A tyrosine on a helix of this bacterial ferritin, an iron-storage protein, lies among leucines, phenylalanines and charged side chains at the site facing an 84-residue minibinder.

Target: MDAQEVCYTREGAISKAIEMETESFSTYQKAYQQIKERRARELAKELALDELEHKYTLEKAFFEETVALHDSGDKEGPTMKLSMLLEDKPLGPNATDQDLMIHSIHEEKRAVDFYKAMATQCVGAPMEAMFKRLSKDEESHLARLETLYEDIYMKDM

Starting binder: DDSDDVEAIVDALFSSFVAAVSDSSSGSDDDDYDEEDRILLAFFSVYNENEHLSPPAQYSREGSKVNREALFALFQLVPKYLRR

All structures and outcomes here are computer predictions, untested by experiment. Each mutant is built on and compared with the incumbent, the best design so far. Substituted residues belong to the binder, and the partners they touch belong to the target.

Problem. Loop residue Asp32 grazes Arg38 and Arg41, while Tyr59 packs against Phe62 and Phe63. What follows from asparagine in place of Asp32 and methionine in place of Tyr59?

Solution. The pair is computed to be neutral and is dropped. Asn32 still grazes Arg41. Met59 keeps both phenylalanines and adds Ile18, so a flexible hydrophobic chain seems an adequate substitute for the ring.

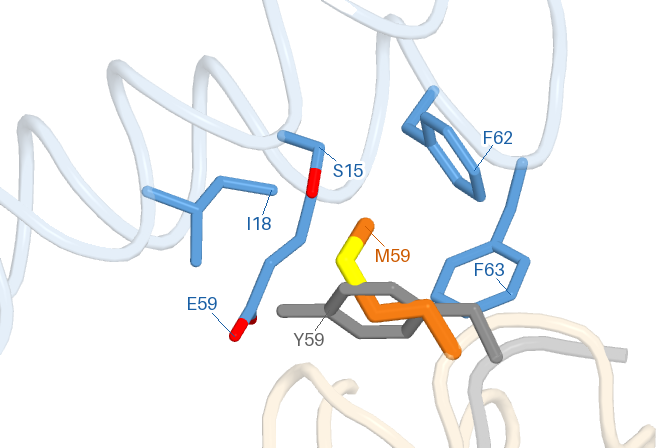
Methionine (orange) in place of Tyr59 (gray), with target residues including Ile18, Phe62 and Phe63 in blue. The close-ups each come from a single predicted structure, whose polar contacts are dashed; the text goes by what most predictions agree on, which may be fewer bonds.

Problem. Tyr33 hydrogen-bonds to the Gln33 backbone and rests on Arg41; Lys65 brushes Glu64. How do phenylalanine in place of Tyr33 and arginine in place of Lys65 fare?

Solution. Computed to be favorable, this mutant becomes the incumbent. Phe33 packs against Gln33 and Arg41, and Arg65 against Phe63. Either gain in packing might outweigh the lost hydrogen bond.

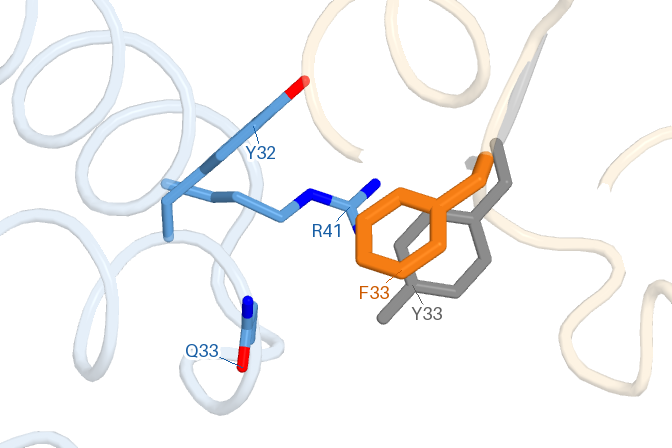
Phenylalanine in place of Tyr33, beside target Tyr32, Gln33 and Arg41.

Problem. On the second helix, Glu36 grazes Lys45, and Leu40 lies against Tyr32 and Lys45. What about isoleucine in place of Glu36 and phenylalanine in place of Leu40?

Solution. The mutant is computed to be strongly unfavorable and is discarded. No reliable binding pose emerges. The ring may crowd Tyr32, or the acid near Lys45 may be missed.

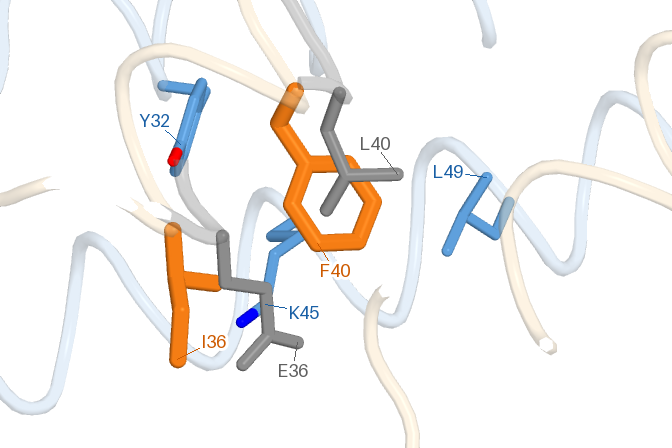
Phenylalanine in place of Leu40 and isoleucine in place of Glu36, near target Tyr32, Lys45 and Leu49.

Problem. Tyr47 packs against Phe25 and Leu52 and hydrogen-bonds to Lys55. What happens with histidine in place of both Tyr47 and Leu40, the neighbor of target Tyr32 and Lys45?

Solution. This is computed to be strongly unfavorable too, and the incumbent stands. The model cannot place the binder with confidence. Polar rings may suit these hydrophobic surfaces poorly; both large setbacks replace Leu40, though never alone.

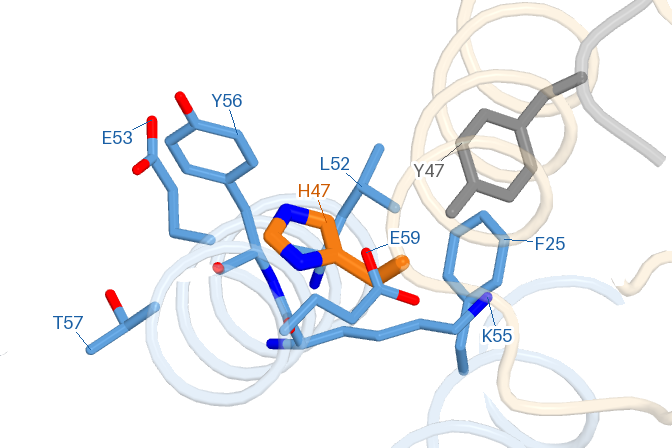
Histidine in place of Tyr47, superposed near target Phe25, Leu52 and Lys55.

Problem. Ser64, on the third helix, only skims Phe63. Does alanine in place of Ser64 matter?

Solution. This lone substitution is computed to be favorable and is kept. Ala64 packs against Phe63, and binder Arg61 gains a hydrogen bond to the target's Phe62 backbone. A methyl group probably suits the aromatic surface better than a hydroxyl, and alanine also favors helices.

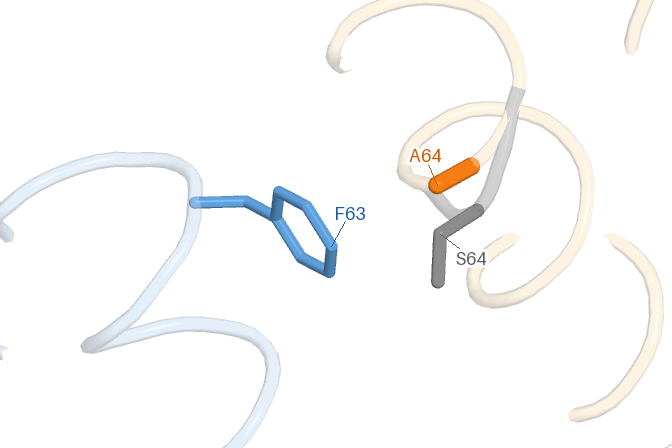
Alanine in place of Ser64, beside target Phe63.

Problem. Arg68 forms a salt bridge with Glu59 but sits near the like-charged Lys55; Leu71 has no steady partner. What comes of tyrosine in place of Arg68 and glutamine in place of Leu71?

Solution. The combination is computed to be unfavorable and is dropped. Tyr68 packs against Glu59, Lys60 and Phe63 and hydrogen-bonds to Glu64, while the Gln71 backbone bonds to Tyr56. The salt bridge disappears, as does binder Phe75's contact with target Glu53, but the cause is unclear.

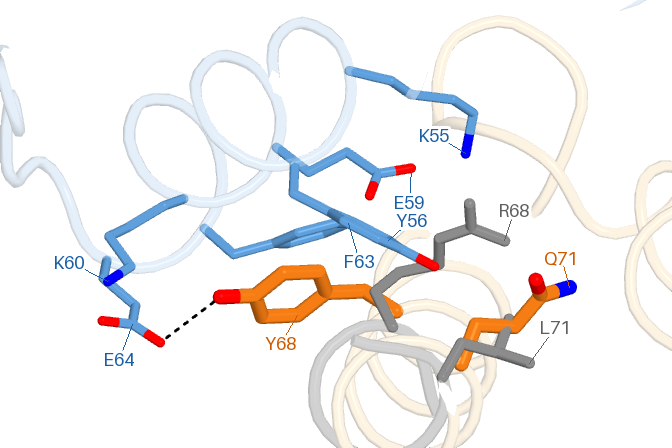
Tyrosine in place of Arg68 and glutamine in place of Leu71, near target Tyr56, Glu59, Lys60, Phe63 and Glu64.

Problem. Phe33 now lightly touches Tyr32, Gln33 and Arg41, while Phe75 covers Leu49, Leu52 and Glu53. How do tyrosine in place of Phe33 and leucine in place of Phe75 compare?

Solution. They are computed to be unfavorable, so both phenylalanines stay. Tyr33 hydrogen-bonds to the backbone of Tyr32 and Gln33, but Leu75 hardly reaches the old ring's partners. Lost packing is a plausible cause, though the reversion may contribute.

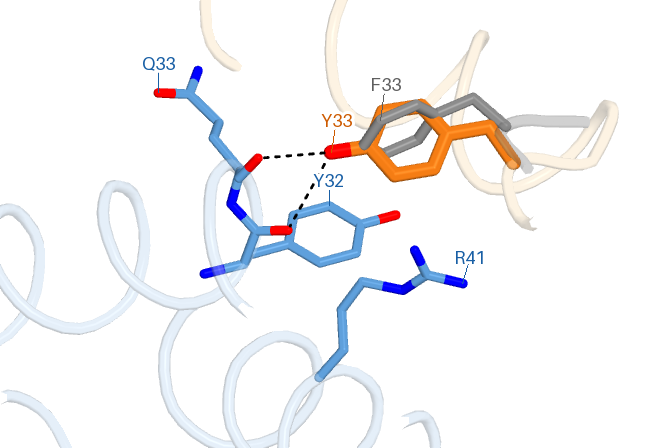
Tyrosine in place of Phe33, beside target Tyr32, Gln33 and Arg41.

Problem. Arg68 still pairs with Glu59 near Lys55, and Pro79 makes no lasting contact. What about tyrosine in place of Arg68 with leucine in place of Pro79?

Solution. The pairing is computed to be favorable, giving a new incumbent. Tyr68 lies across Tyr56, Glu59, Lys60 and Phe63 and hydrogen-bonds to Glu64; Leu79 just reaches Glu53. Removing proline may steady the third helix. Since Tyr68 also appeared in an unfavorable mutant, its companion seems to matter.

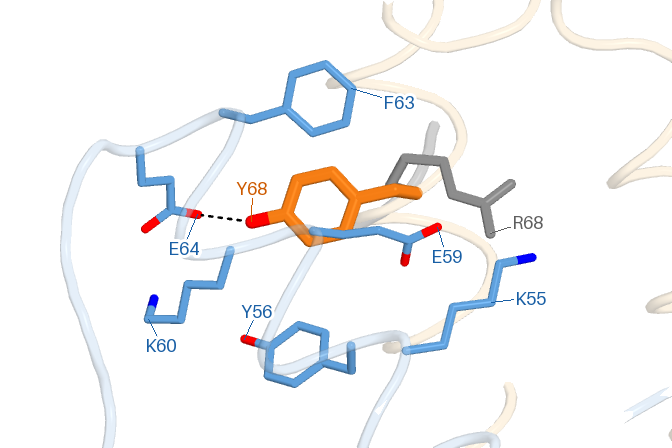
Tyrosine in place of Arg68, among target Tyr56, Glu59, Lys60, Phe63 and Glu64.

Problem. Leu41 packs against Tyr32 and Gln33, and Leu71 lacks a steady partner. What do valine in place of Leu41 and glutamine in place of Leu71 do?

Solution. The result is computed to be unfavorable, and neither is kept. Gln71 rests on Tyr56, but Val41 only grazes Tyr32, and binder Phe44 loses target Ala48 and Leu49. The shorter valine may loosen this patch.

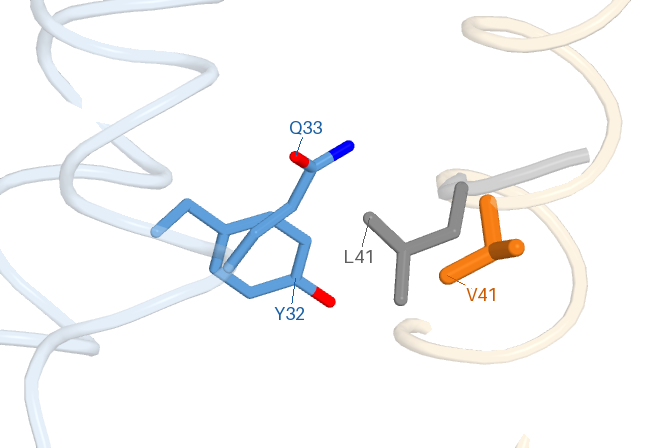
Valine in place of Leu41, beside target Tyr32 and Gln33.

Problem. Loop residue Pro55 has no consistent contact. What does methionine in place of Pro55 bring?

Solution. It is computed to be neutral, leaving the incumbent unchanged. Met55 brushes Ile18, probably burying too little surface to matter.

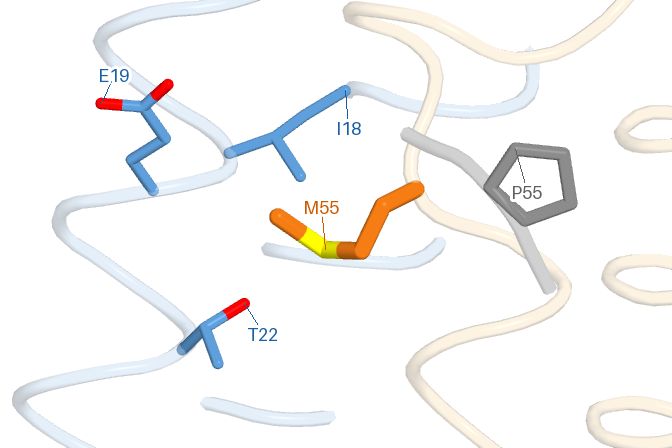
Methionine in place of Pro55, superposed near target Ile18, Glu19 and Thr22.

Problem. Neither Pro55 nor Leu71 steadily touches the target. What if methionine in place of Pro55 accompanies glutamine in place of Leu71?

Solution. Also computed to be neutral, this mutant is set aside. Met55 finds no partner and Gln71 skims Tyr56. Glutamine thus seems harmless here, which casts suspicion on Val41 in the earlier pairing.

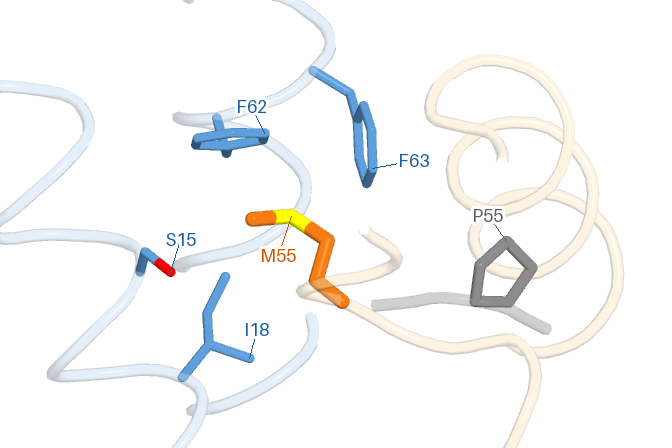
Methionine in place of Pro55, superposed near target Ser15, Ile18, Phe62 and Phe63.

Problem. Asp31 has no regular partner, whereas Arg61 forms a salt bridge with Glu11 and hydrogen-bonds to the Phe62 backbone. How do tyrosine in place of Asp31 and valine in place of Arg61 fare?

Solution. The effect is computed to be negligible, and the incumbent remains. Neither new residue holds a contact. Arginine's bonds may be worth little, as is common for exposed interactions competing with water.

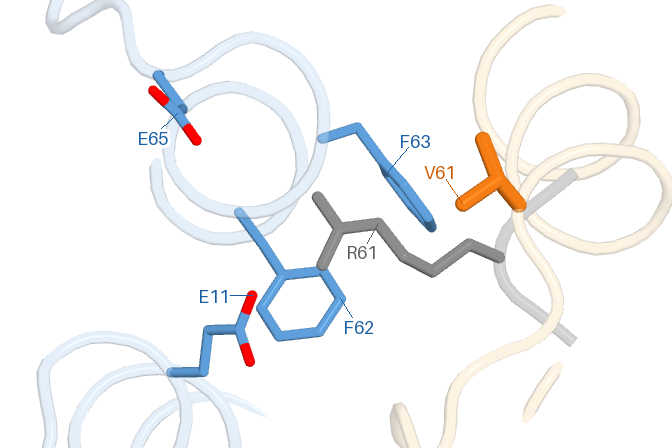
Valine in place of Arg61, near target Glu11, Phe62, Phe63 and Glu65.

Problem. Ala57, in a loop, rests on Phe62. What follows from glutamate in place of Ala57?

Solution. The substitution is computed to be neutral and is not adopted. Glu57 makes no steady contact, suggesting that alanine's contributed little.

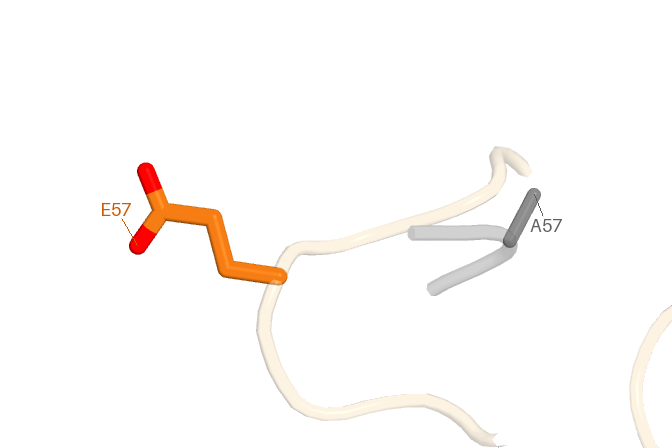
Glutamate in place of Ala57, superposed, with no target residue close enough to draw.

Problem. Asp37 packs against and hydrogen-bonds to Tyr32 and forms a salt bridge with Lys45; Gln58 has no fixed partner. What about valine in place of Asp37 and tyrosine in place of Gln58?

Solution. This mutant is computed to be unfavorable and is discarded. Val37 only grazes Tyr32 and Arg41, Tyr58 skims Phe63, and binder Phe44 loses target Ala48 and Leu49. Valine cannot reproduce the carboxylate's bonds, a likely but unisolated cause.

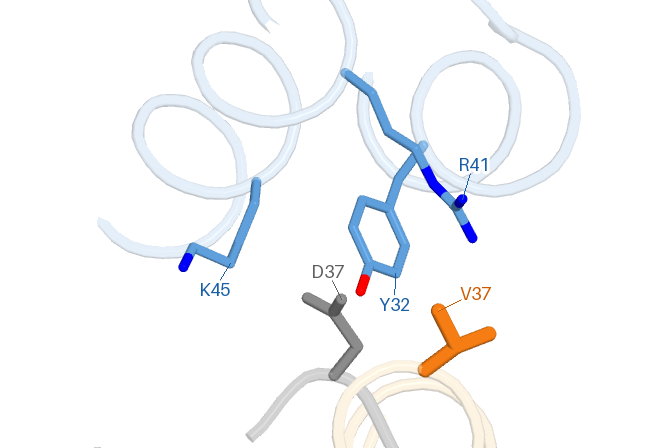
Valine in place of Asp37, near target Tyr32, Arg41 and Lys45.

Problem. Asp32 now forms a salt bridge with Arg38, while Arg61 bonds to Glu11 and the Phe62 backbone. What comes of alanine in place of Asp32 and leucine in place of Arg61?

Solution. The pair is computed to be neutral, so nothing carries forward. Ala32 brushes Arg41 and Leu61 packs against Phe62. Both salt bridges appear dispensable, consistent with earlier substitutions at these positions.

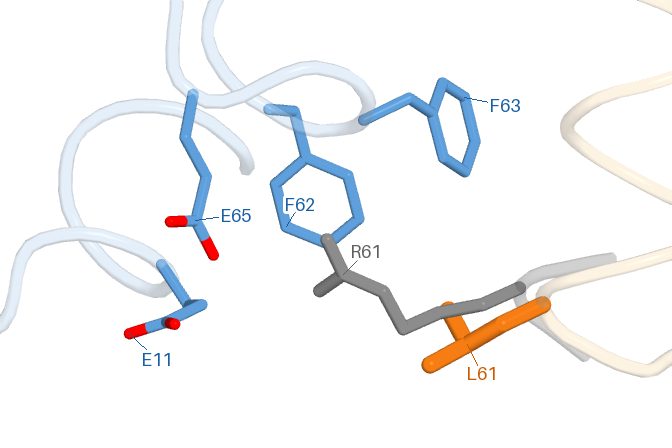
Leucine in place of Arg61, near target Glu11, Phe62, Phe63 and Glu65.

Problem. Ser45 has no steady contact; Tyr47 lies against Phe25 and Leu52 and hydrogen-bonds to Lys55. How do glutamine in place of Ser45 and isoleucine in place of Tyr47 fare?

Solution. Together they are computed to be favorable, and both are kept. Gln45 remains unpartnered and Ile47 keeps only Phe25, while binder Ser54 gains hydrogen bonds to target Lys55 and Glu59. The smaller hydrophobe may let that loop settle, or glutamine may stabilize the helix.

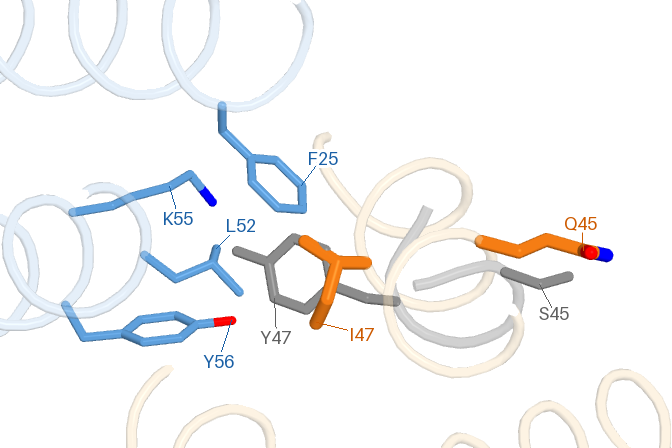
Isoleucine in place of Tyr47 and glutamine in place of Ser45, near target Phe25, Leu52, Lys55 and Tyr56.

That mutant is the best overall, computed to be far more favorable than the start, with a confidently predicted interface. It carries Phe33, Gln45, Ile47, Ala64, Arg65, Tyr68 and Leu79.

Final binder: DDSDDVEAIVDALFSSFVAAVSDSSSGSDDDDFDEEDRILLAFFQVINENEHLSPPAQYSREGARVNYEALFALFQLVLKYLRR

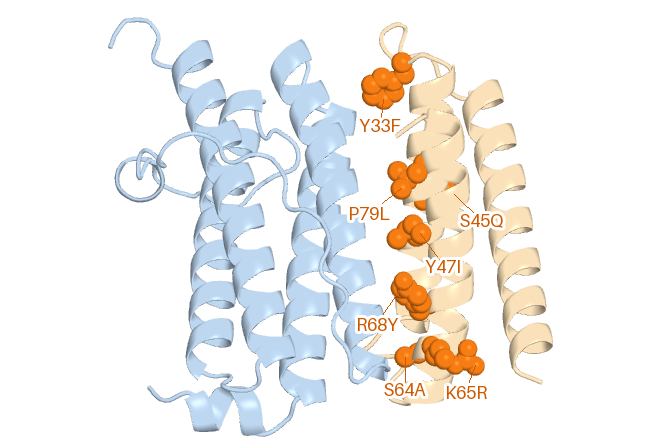
The final complex, with the target pale blue, the binder pale orange and side chains differing from the start as orange spheres.

The predictions favor a hydrophobic second helix, with binder Leu40, Leu41 and Phe44 around target Tyr32 and binder Ile47 against target Phe25. Binder Asp37 and Asn48 supply hydrogen bonds to target Tyr32 and Gln29, and binder Glu36 pairs with target Lys45. On the third helix, they favor a small nonpolar Ala64 beside target Phe62 and Phe63, and aromatic Tyr68, Phe72 and Phe75 around target Tyr56, with leucine in place of Pro79 accompanying Tyr68. Binder positions 32, 55, 57 and 61 appear tolerant. Though the evidence comes from paired substitutions, the predictions discourage rings at binder position 40, histidine at 47, smaller side chains at 41 and 75, and removal of the acids at 36 and 37.